Engineer: The target is a YCII-related domain-containing protein from Hymenobacter.

Target sequence: MSLFAYLLQPAGGTLSCPEAAQAEAEILAAHFRHLQRLQVGHLLKLAGVGGQANFGMVLFEAESSAMAEAVMNADPLVSSGCMTAQCVPFQIVLQSMSTQLPNAA

Starting minibinder: SEEELELLEDIFFDVITALFKGVATGGITVSEANKILDKAHDEIMKLLDEIAKKNGKLKPKVEEKKRQLKQVKAAAKLYFEILEERRKAQ

Folding the sequences together gives this model.
């Protein structure tokens, strides 16, 4: 098992119809289910959003780069085309495991 | 049973899906979505506790599921705000 990260960024374009808004809501709910499956499998290490939700990060374990890319491509935010992502190998250089510090960023 | 845990989890995510749709379309407010989610979460917590009472061996799994779903609830509330902001920006 190795550590991987994929970074989610907007694919561009603006959806302007009500049907598009409902489709995005369904895709977002499916994305939550995708993350929860990783969490149940003890593969998910961190998932978060940055900025005004125009940046996401998913940190997880997989057996290989090929499997990690499959996990990323199975993310409904990626497979739907709503967001683009790049999956990269990841190594933790430093990590704080303290009892919750104030949110620094 | 473990199947009951999966069913309750599925129900919780179905509620979240409906609330995401409601907020995204303007059918409900963020405040209304938060209240509905809190009520659903409380009910799911009660049902999970009943499973642990019926089968004490599942208690560690029930407690872990409760922690996971509490995190899911907090994340969903964050995204209610995001969905509302995106709707208003259109």
């Amino acid at each position: 098992m190795s550590l991987f990260a994929y970074l989610l960024q907007p694919a561009g374009g603006t959806l302007s119809c009500p049907e598009a808004a409902q489709a995005e809501a369904e895709i977002l709910a499916a994305h939550f289910r995708h993350l929860q499956r990783l969490q149940v499998g003890h593969l998910l290490k961190l998932a978060g959003v940055g900025g005004q939700a125009n940046f996401g990060m998913v940190l997880f374990e997989a057996e290989s780069s090929a499997m990690a890319e499959a996990v990323m491509n199975a993310d409904p935010l990626v497979s739907s085309g709503c967001m683009t992502a790049q999956c990269v190998p990841f190594q933790i250089v430093l990590q704080s495991m303290s009892t919750q510090l104030p949110n620094a960023a | 049973s473990e199947e009951e845990l999966e069913l309750l989890e599925d129900i919780f995510f179905d509620v979240i899906t409906a609330l995401f749709k409601g907020v995204a379309t303007g059918g409900i407010t963020v405040s209304e979505a938060n209240k509905i989610l809190d009520k659903a979460h409380d009910e799911i917590m009660k049902l999970l506790d009943e499973i642990a009472k019926k089968n004490g061996k599942l208690k560690p799994k029930v407690e872990e599921k409760k922690r996971q779903l509490k995190q899911v609830k907090a994340a969903a509330k964050l995204y209610f705000e995001i969905l509302e902001e995106r709707r208003k920006a259109q």

Analyst: All structures and effects on binding discussed here are computed predictions, not laboratory measurements.

Engineer: The first round changes binder Phe13 to Arg, Val72 to Thr and Ala76 to Gly. Phe13 rests against target Phe32, Arg33 and Gln36, while the other two graze Phe32. What happens?

Analyst: The design ranks worse, so the starting sequence remains the parent, the best design so far. No reliable bound arrangement emerges. Putting a positive charge beside target Arg33 while reducing nonpolar surface near Phe32 may be responsible, but the mutations cannot be separated.

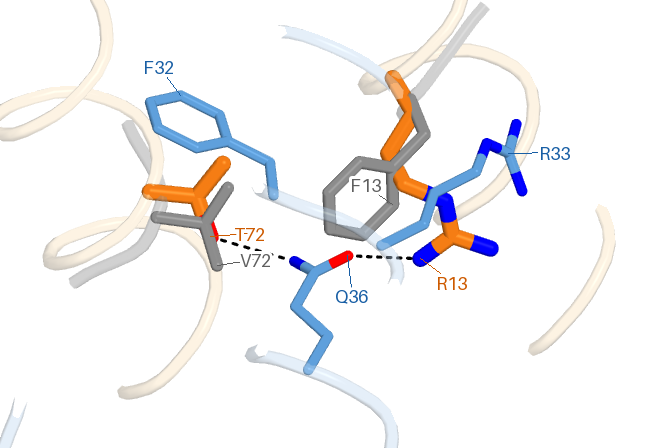
Binder Phe13 to Arg and Val72 to Thr near target Phe32, Arg33 and Gln36, with old side chains gray, new ones orange and target residues blue. The close-ups each come from a single predicted structure, whose polar contacts are dashed; the description keeps to bonds found in a majority of the models.

Engineer: What about binder Gln68 to Asn with Lys70 to Tyr? Gln68 lies against target Gln39, and Lys70 has no lasting contact.

Analyst: Predicted affinity rises, and this becomes the parent. Asn68 hydrogen-bonds to target Gln39, Tyr70 stays off the interface, and binder Glu9 gains a salt bridge to target Arg33. The shorter amide may be better placed, though either mutation could contribute.

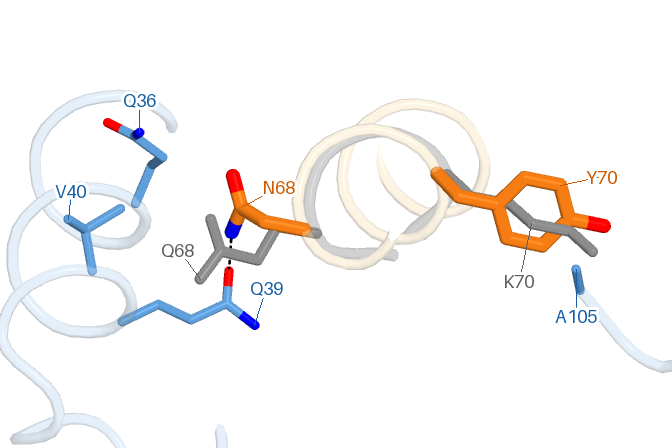
Binder Gln68 to Asn and Lys70 to Tyr, with target Gln36, Gln39 and Val40.

Engineer: Next come binder Ala76 to Val, Ile82 to Ala and Gln90 to Phe. Ala76 brushes target Phe32, Ile82 sits on target Ala53, and Gln90 has no regular partner.

Analyst: This variant underperforms in silico. Val76 now presses on target Phe32 and Phe90 reaches Ser16, but Ala82 only skims Gln52 and Ala53. Losing the isoleucine's packing may outweigh those gains.

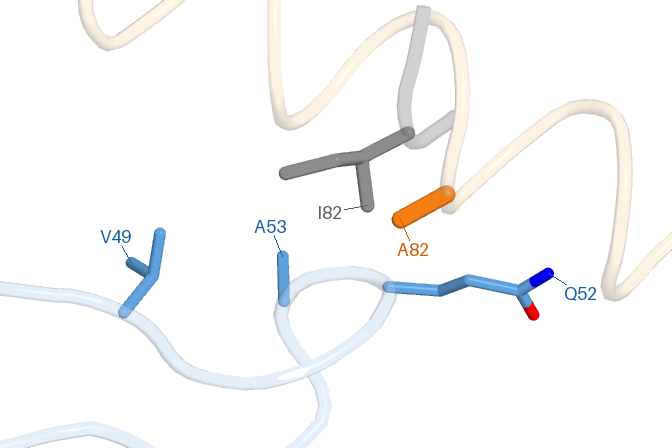
Binder Ile82 to Ala beside target Val49, Gln52 and Ala53.

Engineer: And binder Glu64 to Asp with Ala75 to Gln? Glu64 just reaches target His42, and Ala75 lies against target Phe32.

Analyst: The modelled interaction gets weaker. Asp64 loses touch with target His42, while Gln75 still meets Phe32. A larger, polar group may suit that aromatic ring poorly, although shortening residue 64 could also matter.

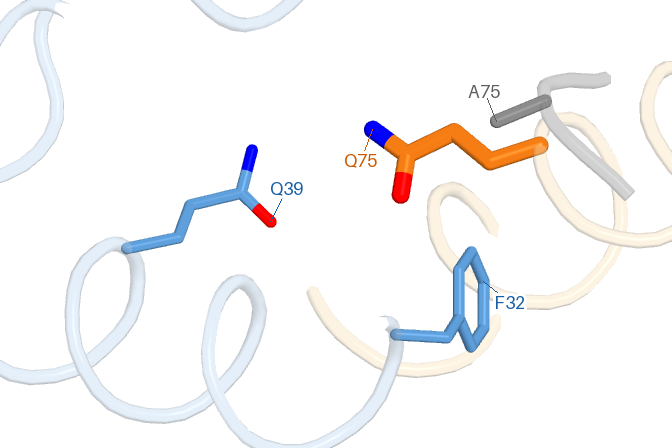
Binder Ala75 to Gln near target Phe32 and Gln39.

Engineer: Binder Arg86 forms a salt bridge with target Glu24 and a hydrogen bond to the backbone of target Ala53. How does Arg86 to Tyr fare?

Analyst: Predicted affinity falls. Both interactions disappear, and Tyr86 merely grazes target Ser16. Arginine combines reach, positive charge and several hydrogen-bond donors, which tyrosine apparently cannot replace here.

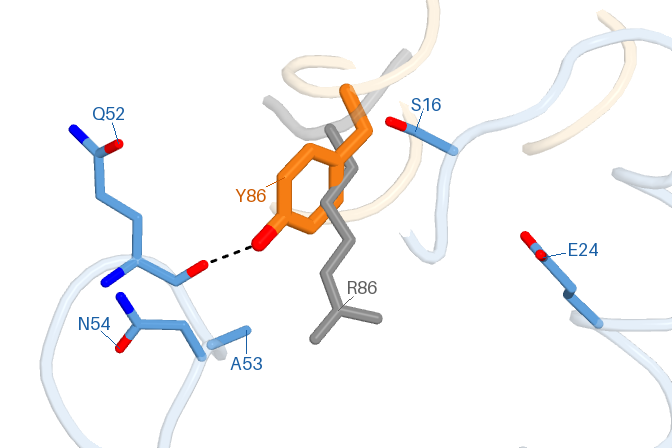
Binder Arg86 to Tyr with target Ser16, Glu24 and Ala53.

Engineer: Now binder Phe20 to Ile and Ala24 to Phe. Phe20 nestles against target Leu28, Ala29 and Phe32, and Ala24 against target Ala21.

Analyst: The pair ranks worse. Ile20 contacts target Ala25 and Ala29 but misses Leu28 and Phe32, while Phe24 covers Ala21 and Ala25. Binder Thr25 also leaves target Gln22. The new ring probably fails to make up for the lost one, though this round cannot divide the blame.

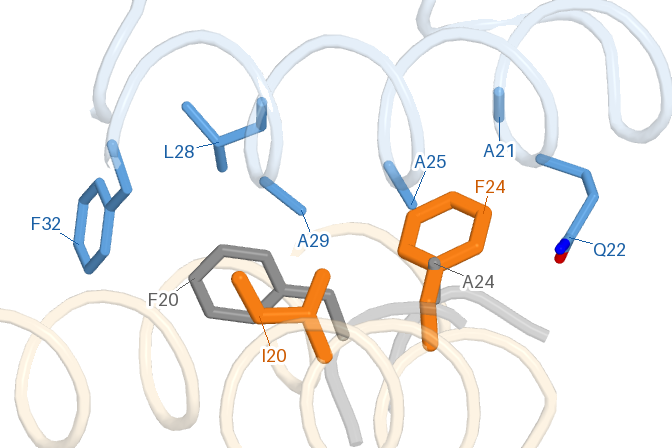
Binder Phe20 to Ile and Ala24 to Phe with target Ala21, Ala25, Leu28, Ala29 and Phe32.

Engineer: What of binder Asp10 to Glu, Ala75 to Ile and Tyr79 to Phe? Asp10 pairs with target Arg33, Ala75 touches target Phe32, and Tyr79 leans on target Leu28 and Phe32.

Analyst: Predicted affinity decreases sharply. The binder cannot be placed with confidence, so there are no new contacts to interpret. A bulky, branched Ile75 might crowd target Phe32, but the longer acid or missing hydroxyl could contribute.

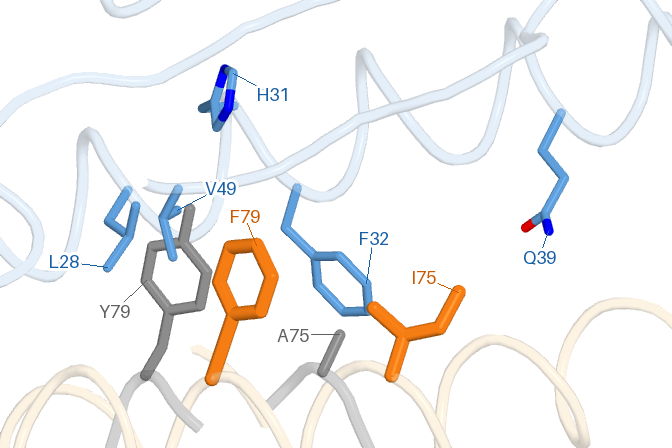
Binder Tyr79 to Phe and Ala75 to Ile near target Leu28, His31, Phe32 and Val49.

Engineer: Suppose binder Phe20 to Ile comes alone, replacing the ring that meets target Leu28, Ala29 and Phe32?

Analyst: It underperforms the parent in silico. Ile20 again reaches only target Ala25 and Ala29. Binder Ile16 picks up target Phe32, and binder Asn68 loses its hydrogen bond. This mutation is unfavorable by itself, probably because isoleucine cannot span the nonpolar patch.

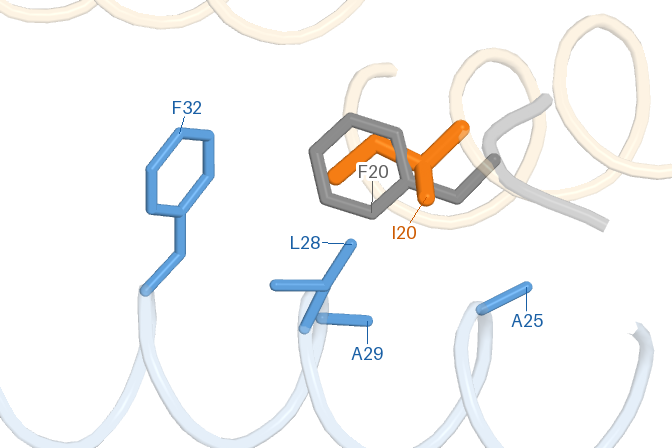
Binder Phe20 to Ile with target Ala25, Leu28, Ala29 and Phe32.

Engineer: How about binder Phe13 to Met? That ring lies across target Phe32, Arg33 and Gln36.

Analyst: The modelled interaction gets stronger, and Met13 joins the parent. It keeps the same partners. Binder Asp14 takes over from Glu9 in a salt bridge to target Arg33, and binder Ile16 settles on target Phe32. Binder Glu9 and Asn68 lose their hydrogen bonds, with Asn68 now resting against target Gln39. Flexible, nonpolar methionine may let the first helix seat better.

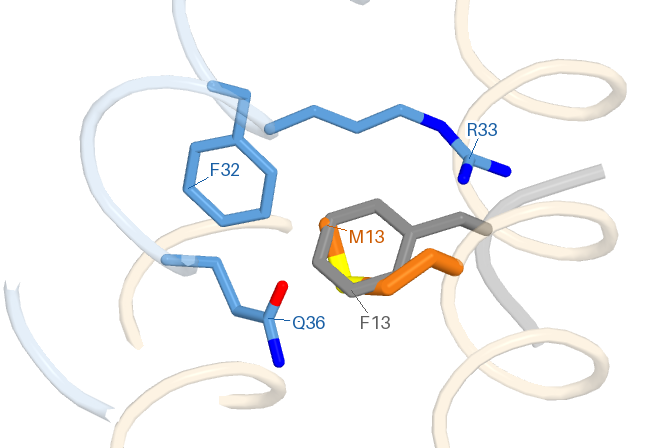
Binder Phe13 to Met beside target Phe32, Arg33 and Gln36.

Engineer: Then binder Met13 to Phe with Leu78 to Phe. Met13 contacts target Phe32, Arg33 and Gln36, and Leu78 lightly touches target Val49.

Analyst: That ranks far worse. Phe13 keeps those partners and Phe78 presses on target Val49, but binder Val72 comes off target Phe32. Undoing the methionine probably explains some of the loss, and its size suggests that the bulk of Phe78 adds a cost.

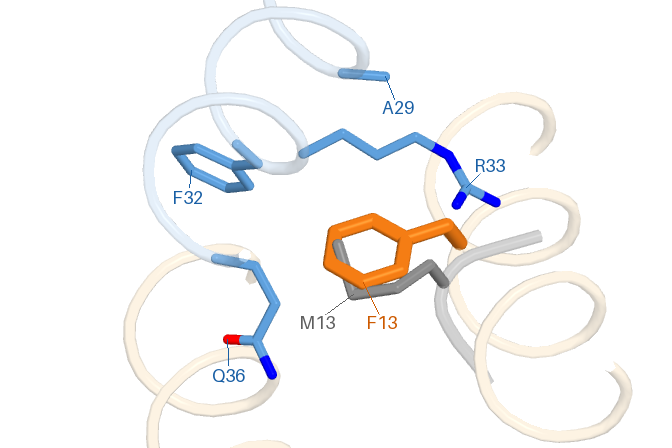
Binder Met13 to Phe with target Ala29, Phe32, Arg33 and Gln36.

Engineer: Consider binder Asp14 to Gln, Asn68 to Val and Ala75 to Val. Their current target partners are Arg33, Gln39 and Phe32, respectively.

Analyst: Predicted affinity falls steeply, and no dependable complex appears. Glutamine lacks the charge for a salt bridge, Val68 lacks an amide, and position 75 again grows a branch. Any of these could be responsible.

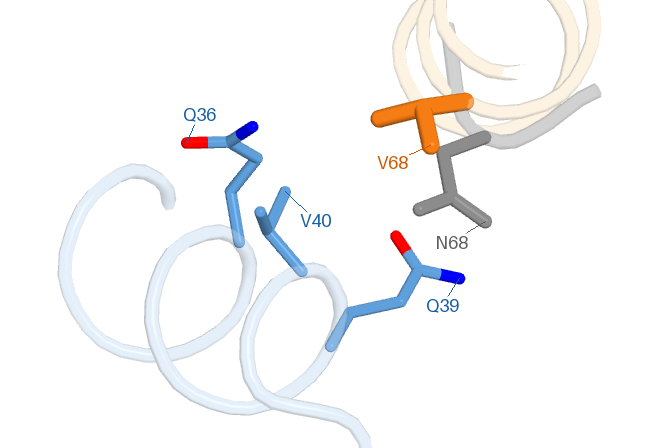
Binder Asn68 to Val near target Gln36, Gln39 and Val40.

Engineer: What follows from binder Phe20 to Trp, Tyr70 to His and Glu85 to Ser? Phe20 covers target Leu28, Ala29 and Phe32, Tyr70 has no stable partner, and Glu85 brushes target Gln52.

Analyst: The modelled interaction weakens. Trp20 keeps the same partners, but binder Met13, Ile16 and Val72 all lose their packing against target Phe32. Neither His70 nor Ser85 engages the target. The larger ring may prop the surfaces apart, though its effect is not isolated.

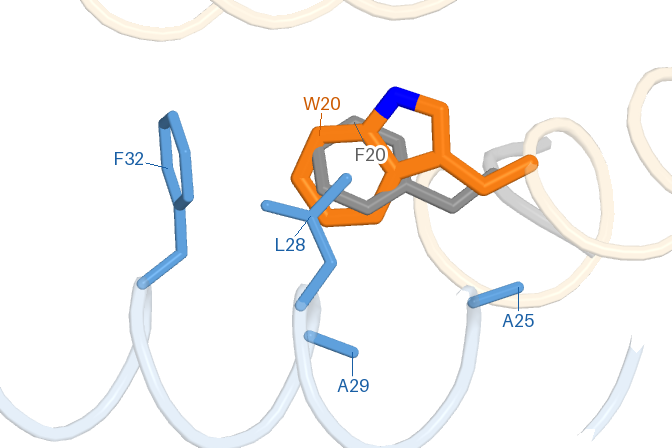
Binder Phe20 to Trp with target Ala25, Leu28, Ala29 and Phe32.

Engineer: Binder Ile44, in the second helix, makes no consistent target contact. What does Ile44 to Val do?

Analyst: The design ranks about the same, and the parent stays. Val44 is also off the interface, where a small trim seems tolerated.

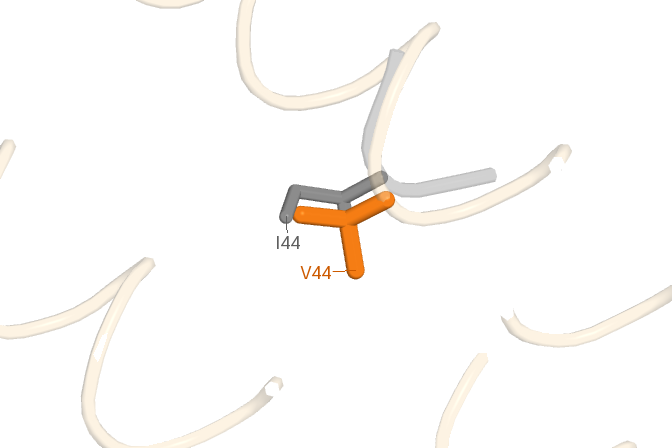
Binder Ile44 to Val, with no target residue close enough to show.

Engineer: And binder Glu9 to Lys with Asp10 to Glu? In this parent, Glu9 only skims target Gln36 and Val40, and Asp10 hardly reaches target Arg33.

Analyst: Predicted affinity decreases. Glu10 forms a salt bridge with target Arg33 and Lys9 grazes Gln36, but binder Ile16 and Val72 leave target Phe32, and binder Met13 leaves target Gln36. The lost packing may cost more than the bridge supplies, and Lys9 might also repel target Arg33.

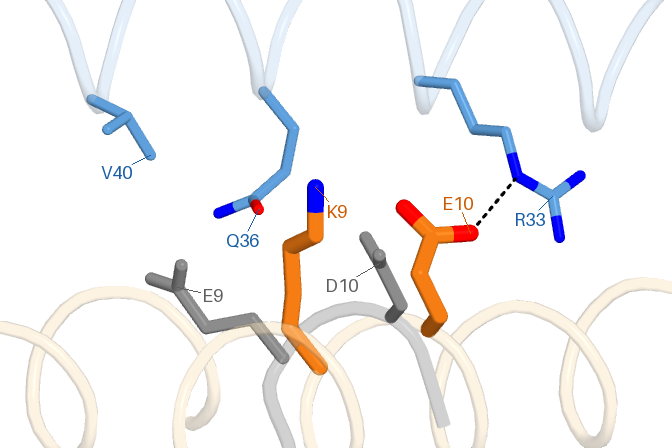
Binder Asp10 to Glu and Glu9 to Lys near target Arg33, Gln36 and Val40.

Engineer: What about binder Ile51 to Val? Ile51 sits in the second helix without a regular target partner.

Analyst: Predicted affinity is essentially unchanged, so the mutation is not kept. Val51 has no partner either, which probably explains the indifference.

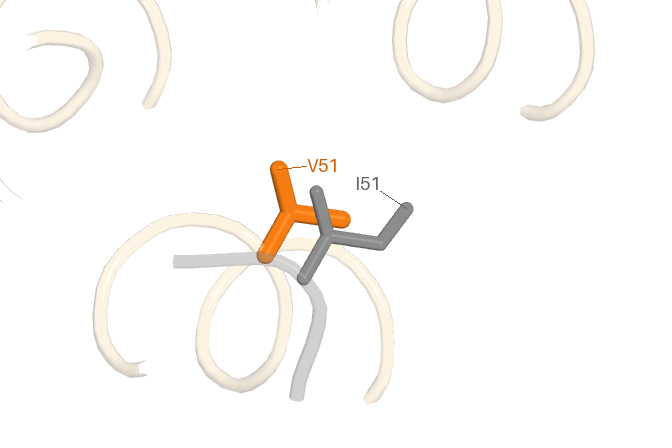
Binder Ile51 to Val, with no target residue in drawing range.

Engineer: Next is Gln90 to Asn at the binder's tail, where the glutamine has no persistent target contact.

Analyst: It ranks roughly level with the parent, which is retained. Asn90 remains unengaged, so the length of this amide seems unimportant.

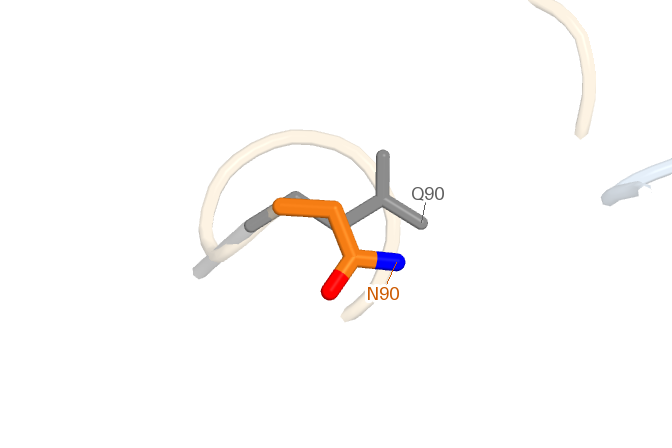
Binder Gln90 to Asn, with no target residue near enough to draw.

Engineer: How do binder Lys66 to Leu and Val72 to Ile fare? Lys66 is off the interface, while Val72 rests on target Phe32.

Analyst: The modelled interaction holds about steady, and neither is carried forward. Ile72 keeps target Phe32 and adds Gln36, while Leu66 finds no partner. There appears to be room at position 72, but the added contact brings no evident benefit.

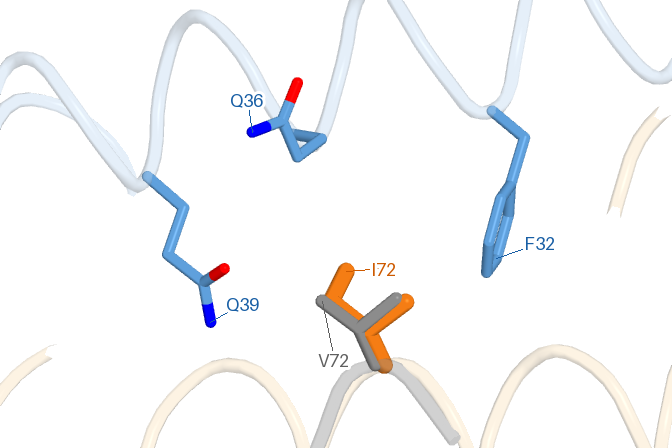
Binder Val72 to Ile beside target Phe32, Gln36 and Gln39.

Engineer: Now binder Lys21 to Arg, Leu83 to Val and Glu85 to Lys. Lys21 forms a salt bridge with target Glu26, Leu83 meets target Leu28, and Glu85 grazes target Gln52.

Analyst: In silico, the combination underperforms. Arg21 preserves the bridge, but Val83 scarcely reaches target Leu28 and Lys85 has no steady partner. Thinner packing on Leu28 is a plausible cause, though the other mutations may share in it.

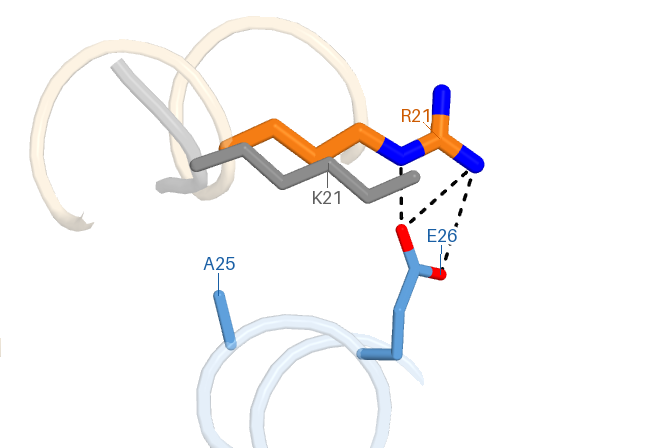
Binder Lys21 to Arg with target Ala25 and Glu26.

Engineer: What about binder Glu3 to Gly, Ala33 to Gly and Ala75 to Gly? Only Ala75 has a steady contact, with target Phe32.

Analyst: Predicted affinity increases, and all three enter the parent. Binder Gly3 and Gly33 stay off the interface, Gly75 only brushes target Phe32, and binder Gln71 loses its hydrogen bond to target Gln39. These contacts do not explain the gain. Extra room for Phe32 would fit the poorer results with Gln, Ile and Val at binder position 75, but none of those mutations comes alone either.

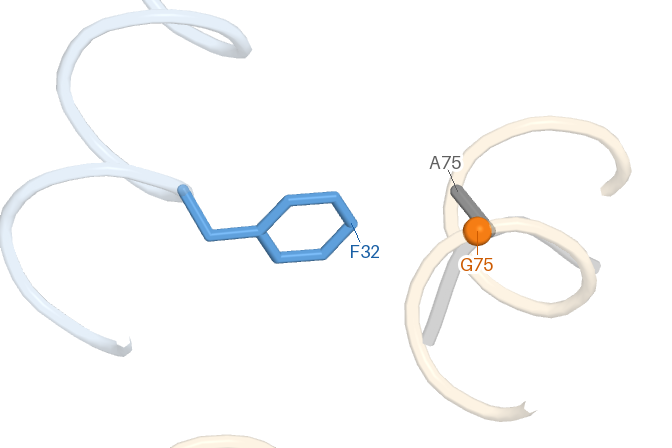
Binder Ala75 to Gly beside target Phe32.

Engineer: Which design is best overall?

Analyst: That one, which ranks far better than the start. It carries Glu3 to Gly, Phe13 to Met, Ala33 to Gly, Gln68 to Asn, Lys70 to Tyr and Ala75 to Gly.

Final sequence: SEGELELLEDIFMDVITALFKGVATGGITVSEGNKILDKAHDEIMKLLDEIAKKNGKLKPKVEEKKRNLYQVKAGAKLYFEILEERRKAQ

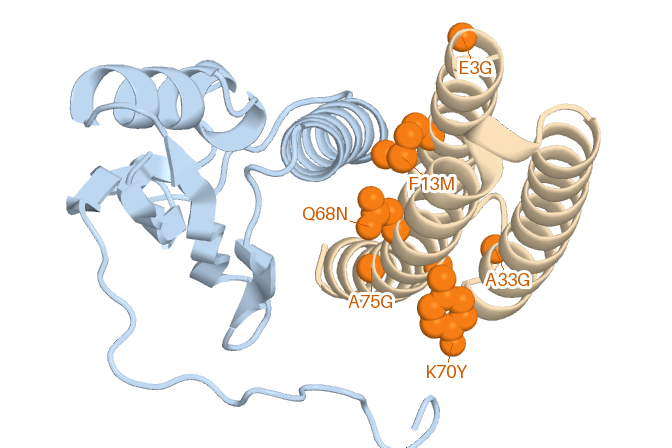
The final complex, with the target pale blue, the binder pale orange and side chains that differ from the start as orange spheres.

Engineer: So what does this target want from a binder?

Analyst: The predictions favor a closely fitted nonpolar surface over target Leu28, Ala29 and Phe32. The binder supplies it through Met13, Ile16, Thr17 and Phe20 on its first helix, and Val72, Ala76, Tyr79 and Leu83 on its third. Single mutations support flexible methionine over phenylalanine at 13, and phenylalanine over isoleucine at 20. Combined mutations suggest, less firmly, a very small residue at 75, valine or isoleucine at 72, and the full reach of Ile82 and Leu83.

Around that patch, the predictions favor complementary charges: binder Asp14 for target Arg33, binder Lys21 for target Glu26, and binder Arg86 for target Glu24 and the Ala53 backbone. Of these, only Arg86 is supported by a single mutation. Binder Glu64 and Asn68 give target His42 and Gln39 polar partners.

The changes to avoid are losing the arginine at binder position 86 or the ring at 20, and probably also a positive charge at 13, tryptophan at 20, or added bulk at 75 and 78. Conservative trims away from the interface change little, and a new contact tends not to raise predicted affinity when the design gives up packing around target Phe32.